An arginine in a loop of the target lay against CDR-H3 of the starting antibody Fv, offering both hydrogen bonds and a surface to lean on. The target was a bacterial protein containing the L25 domain of large ribosomal subunit protein bL25, and the site also took in part of a helix and several strands.

Target sequence: MAIELVAEPRAELGKEQAKKLRADNRLPGNVYGPGLPESRAISFNLHETEKTIKDHGRDAEYELVLEGQKYPVRIQDIELEPIYKDFLHIDLLVKGNG

Starting design: VH: QVQLVQSGAEVKKPGSSVKVSCKASGGSISRGAISWVRQAPGQGLEWMGWIYASDGDTNYAQKFQGRVIITADESSNTAYMELNSLKSEDTAVYYCAKEFYYEYFKLIYTSTIALAIWGQGTMVTVSS VL: DIVLTQTPLSLPVSLGDQASISCRSSQSLLGSSGKNRLHWYLQKPGQSPKLLIYKATNRYSGVPDRFSGSGSGTDFTLKISRVEAEDLGVYFCSQTDLGGRSTFGAGTKLELK

Binding effects were predicted by evaluating modelled interfaces, so neither structures nor outcomes were measured. Binder residues are labelled heavy or light and numbered sequentially along each chain. The baseline means the best design so far.

## Round 1: CDR-L2

With light K55G, the binder was predicted to grip the target worse. Light Lys55 had formed a salt bridge with target Asp77, which glycine cannot do. The variant could not be placed reliably, so the lost charge pair was only a likely cause. The starting design remained the baseline.

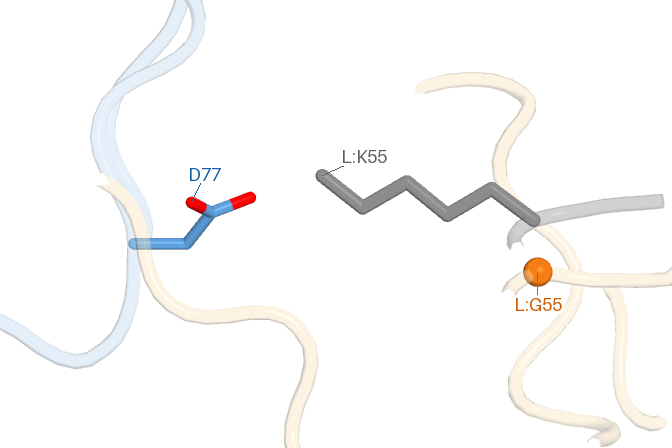
Light K55G beside target Asp77, with the old side chain gray, the new one orange and target residues blue. Each close-up shows one of several predicted models, with close polar atoms joined by dashes; the description keeps to bonds found in a majority of the models.

## Round 2: tyrosines and tryptophans

Heavy Y52W/Y109G with light G34W was computed to bind more weakly than the baseline. Heavy Tyr52 had rested on target Arg74 and hydrogen-bonded to Gln76. Heavy Tyr109 had lain against target Arg58 and Asp59, hydrogen-bonding to both, while light Gly34 had no consistent contact. No dependable pose emerged, and no single mutation could be blamed.

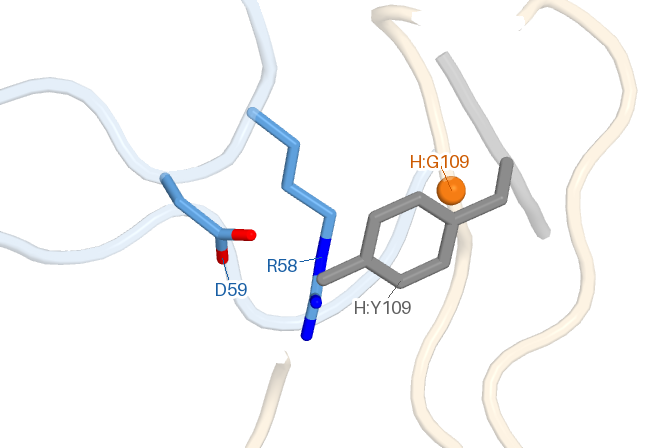
Heavy Y109G with target Arg58 and Asp59.

## Round 3: threonine to valine

Modelled next was heavy T110V, which appeared to enhance binding greatly. Both residues sat against target Leu80. Valine has nearly the shape of threonine, with a methyl replacing the hydroxyl, so it probably suited this nonpolar neighbour by avoiding the cost of burying a polar group. This became the baseline.

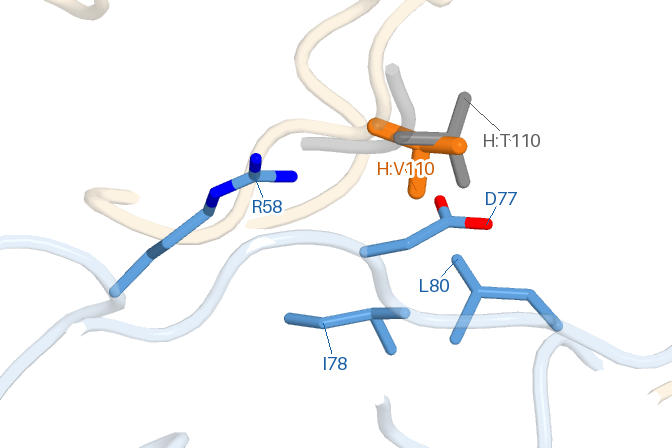
Heavy T110V among target Arg58, Asp77, Ile78 and Leu80.

## Round 4: CDR-H2 and CDR-L3

With heavy Y52H/D57G and light G99H, the predicted hold on the target loosened. Heavy His52 still met target Arg74 but lacked the hydrogen bond to Gln76. Heavy Gly57 gave up a salt bridge to target Arg74 and contacts with Gly96 and Asn97. These losses seemingly outweighed any benefit from light His99 settling against target Tyr32 and Leu93.

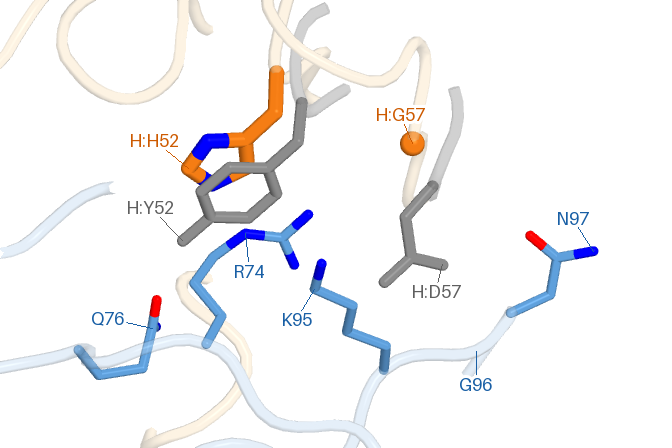
Heavy Y52H/D57G near target Arg74, Gln76, Gly96 and Asn97.

## Round 5: CDR-L1

With light S32G, the modelled grip was about the same. The serine's hydrogen bond to target His89 disappeared, and glycine only brushed target Arg10, Asn30 and His89. That bond may have been worth little, as is common where water competes. The mutation was not kept in this round.

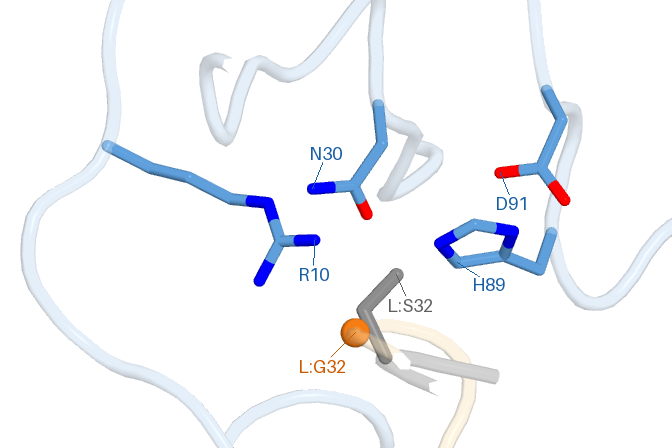
Light S32G near target Arg10, Asn30, His89 and Asp91.

## Round 6: both CDR3 loops

Heavy Y101K/Y109D with light G99N was predicted to bind far more weakly than the baseline. Heavy Tyr101 and light Gly99 had only grazed the target, whereas heavy Tyr109 had engaged target Arg58 and Asp59. An aspartate there might have repelled Asp59, but the combined mutations and an uncertain pose left that unresolved.

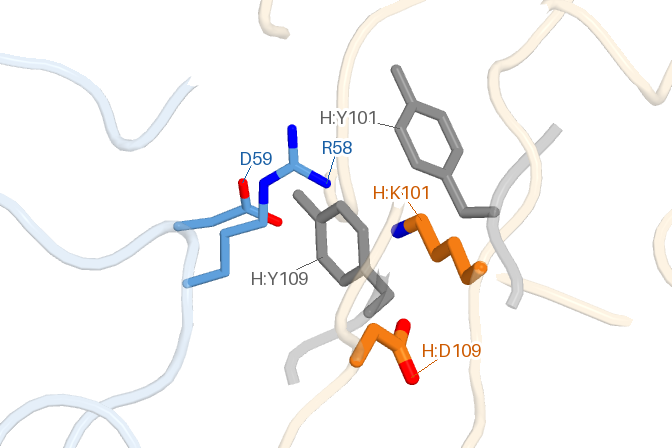
Heavy Y101K/Y109D with target Arg58 and Asp59.

## Round 7: along CDR-H3

In the model, heavy E103L/I108V/S111T appeared to enhance binding. The smaller heavy Val108 kept its contact with target Ile53 but lost those with Lys54 and Gly57. Like their predecessors, heavy Leu103 had no steady partner and heavy Thr111 only skimmed target Arg58.

Elsewhere, heavy Tyr104 gained hydrogen bonds to target Lys54 and the Lys85 backbone, while heavy Asp57 lost its bond to target Gly96 and heavy Phe105 left target Lys85. The loop may have settled differently, though no mutation was isolated as the cause. All three entered the baseline.

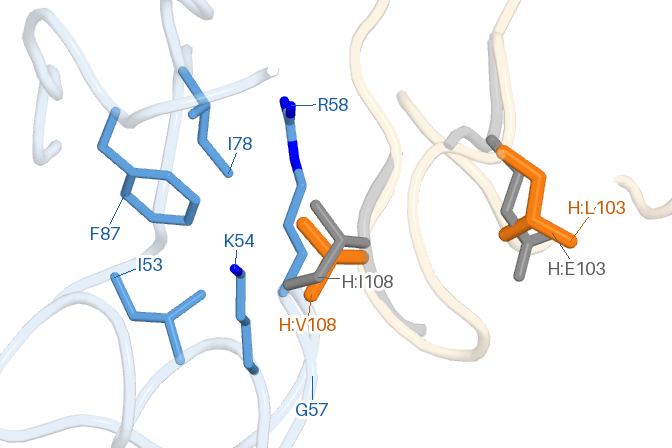
Heavy E103L/I108V with target Ile53, Lys54, Gly57 and Phe87.

## Round 8: aromatic rings and charges

With heavy F105V/Y109E and light G100R, the computed hold loosened sharply. The mutations removed the rings that had met target Lys54, Arg58 and Asp59, and put a bulky arginine where glycine had just reached target Gln76. Any of these could have mattered, and the model gave no trustworthy arrangement to inspect.

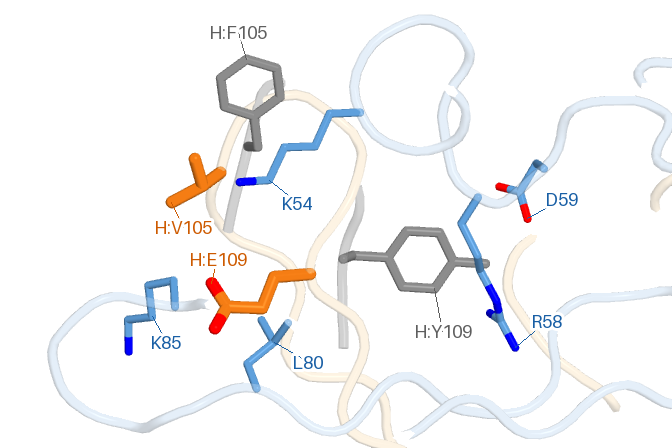
Heavy F105V/Y109E near target Lys54, Arg58, Asp59 and Lys85.

## Round 9: tyrosine to methionine

With heavy Y109M, the binder was expected to grip the target worse. Methionine still lay against target Arg58, but the hydrogen bond to it and the contacts with Asp59 were gone. Heavy Tyr104 also lost its recent hydrogen bonds, although heavy Thr111 drew against target Arg58. This single mutation suggested that nonpolar bulk could not replace the tyrosine's ring and hydroxyl.

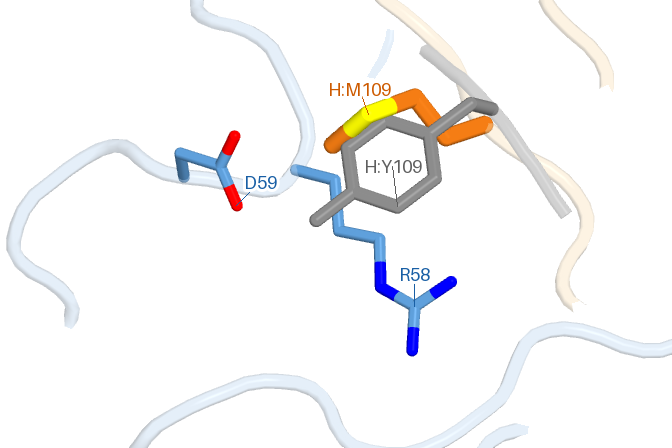
Heavy Y109M beside target Arg58 and Asp59.

## Round 10: CDR-H2 and CDR-H3

Heavy D55E/L107S/Y109D was computed to bind far more weakly than the baseline. Heavy Asp55 had formed salt bridges with target Arg74 and Lys95. Heavy Leu107 had touched target Gly57 and shared a backbone hydrogen bond with Arg58. Losing heavy Tyr109 probably contributed, but the variant had no reliable pose and the effects could not be separated.

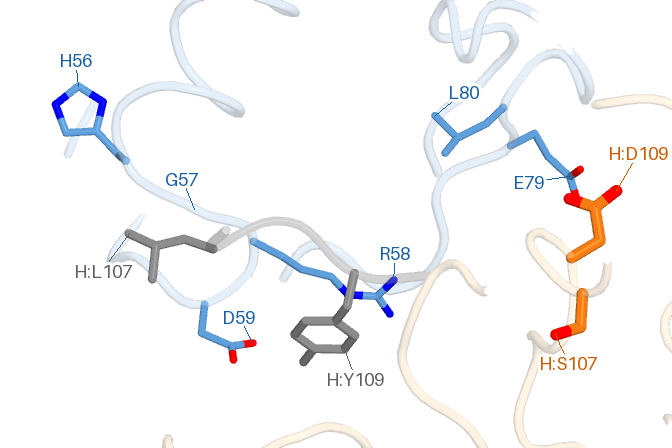
Heavy L107S/Y109D laid onto the earlier design's pose, near target Gly57, Arg58 and Asp59.

## Round 11: CDR-H1

The modelled mutation was heavy R31K, and it appeared to leave binding unaffected. Both side chains were positive and made only glancing contact with target Asp59, consistent with a conservative exchange at the rim. The baseline kept its arginine.

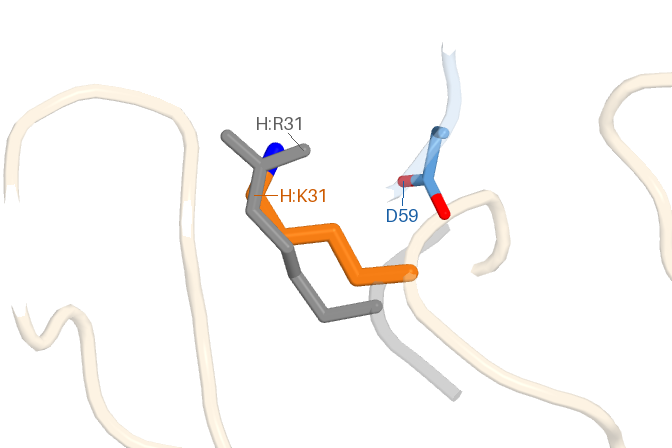
Heavy R31K beside target Asp59.

## Round 12: serine to glycine

With heavy S54G, the predicted hold was essentially unchanged. Serine had scarcely reached target Asp59 and Arg74, and glycine made no lasting contact, so there was probably little to lose. The baseline stood.

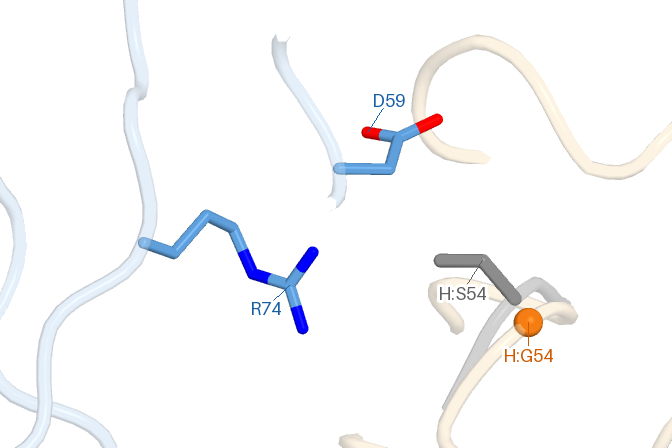
Heavy S54G near target Asp59 and Arg74.

## Round 13: leucines and a serine

With heavy L107K and light S32G/L98P, the binder was predicted to grip the target better. Heavy Lys107 lost contact with target Gly57 but kept the backbone bond to Arg58, which needs no particular side chain. Light Gly32 largely withdrew from target Asn30 and His89. Light Pro98 stayed against target Tyr32 without the former backbone hydrogen bond, and heavy Tyr104 lost its bonds to target Lys54 and Lys85.

These contacts did not explain the gain, though proline may have stiffened CDR-L3. The three mutations were carried forward together.

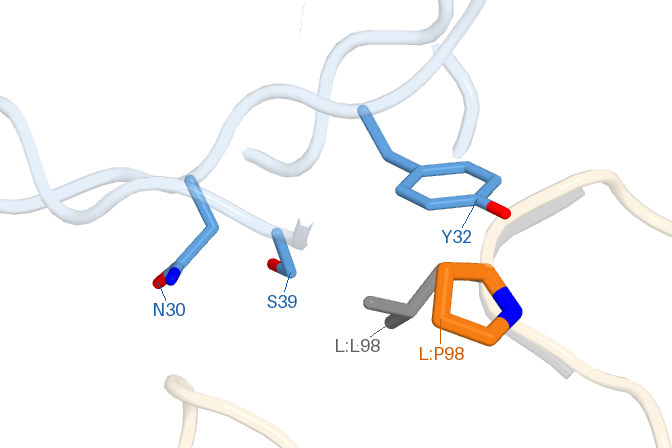
Light L98P with target Asn30, Tyr32 and Ser39.

## Round 14: aspartate to glutamate

Heavy D55E was predicted to bind far more weakly than the baseline. Yet glutamate retained the salt bridges to target Arg74 and Lys95, and heavy Asp57 even added packing against that arginine. The contacts did not account for the drop; perhaps the extra methylene imposed strain. The aspartate stayed.

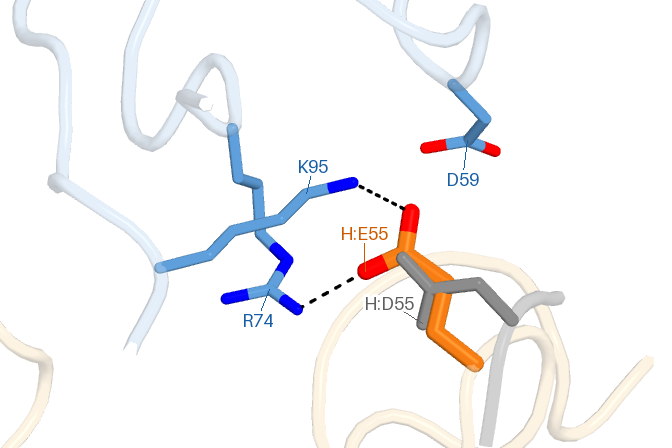
Heavy D55E among target Asp59, Arg74 and Lys95.

## Round 15: heavy-chain loops

When heavy S54T/D55M/Y109R was modelled, it appeared to impair binding severely. Heavy Ser54 had been marginal, but methionine removed the charge that had paired with target Arg74 and Lys95, and arginine put a positive charge where tyrosine had met target Arg58. Without a credible pose, both explanations remained inferences, and the baseline was retained.

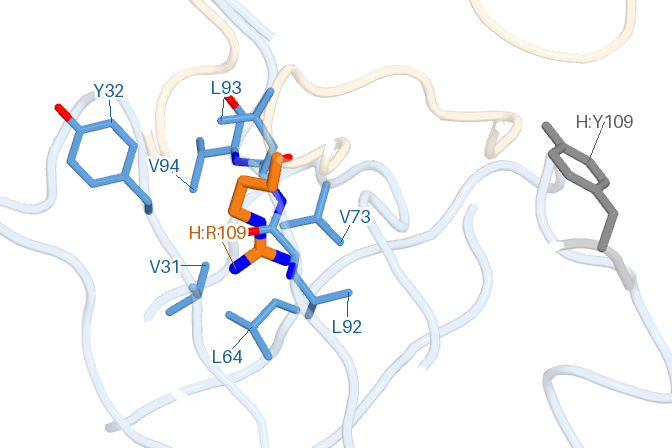
Heavy Y109R laid onto the earlier design's pose, with target residues including Tyr32, Val73 and Leu93.

## What the predictions favored

The best design came from round 13 and carried heavy E103L/L107K/I108V/T110V/S111T and light S32G/L98P. It was predicted to bind far better than the start, with a confidently modelled interface.

Final design: VH: QVQLVQSGAEVKKPGSSVKVSCKASGGSISRGAISWVRQAPGQGLEWMGWIYASDGDTNYAQKFQGRVIITADESSNTAYMELNSLKSEDTAVYYCAKEFYYLYFKKVYVTTIALAIWGQGTMVTVSS VL: DIVLTQTPLSLPVSLGDQASISCRSSQSLLGGSGKNRLHWYLQKPGQSPKLLIYKATNRYSGVPDRFSGSGSGTDFTLKISRVEAEDLGVYFCSQTDPGGRSTFGAGTKLELK

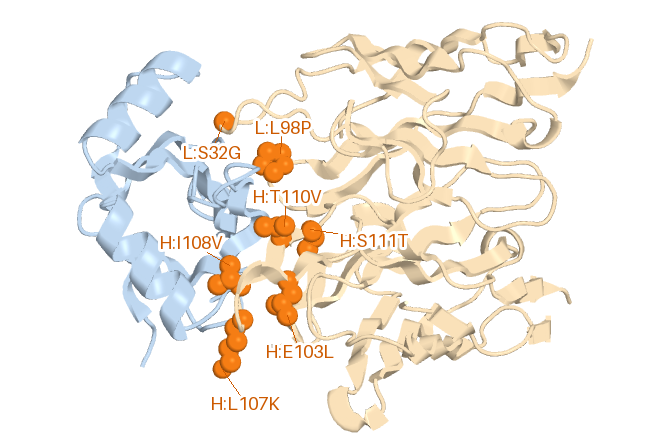
The whole final complex, with the target pale blue, the binder pale orange and side chains that differ from the start as orange spheres.

The predictions favored compact nonpolar side chains against the target's aliphatic residues. Heavy Val110, which ended up against target Ile78 and Leu80, gave the clearest gain. Heavy Val108 by target Ile53 and light Pro98 by target Tyr32 were supported only as parts of combinations.

Target Arg58 and Asp59 were best served by tyrosine at heavy 109, alongside a backbone bond from heavy 107. Every variant replacing that tyrosine fared worse, although only methionine was tested alone. Heavy Trp50, Tyr52, Tyr104 and Phe105 supplied further aromatic contacts. Charges were matched patch by patch: heavy Asp55 and Asp57 faced target Arg74, the former also reaching Lys95, while light Lys55 faced target Asp77 and Glu79, and light Arg37 faced target Asp91.

Small changes were tolerated at heavy 31, heavy 54 and light 32. The predictions argued against replacing heavy Tyr109, stripping the side chain from light Lys55, or lengthening heavy Asp55, even with its charge preserved.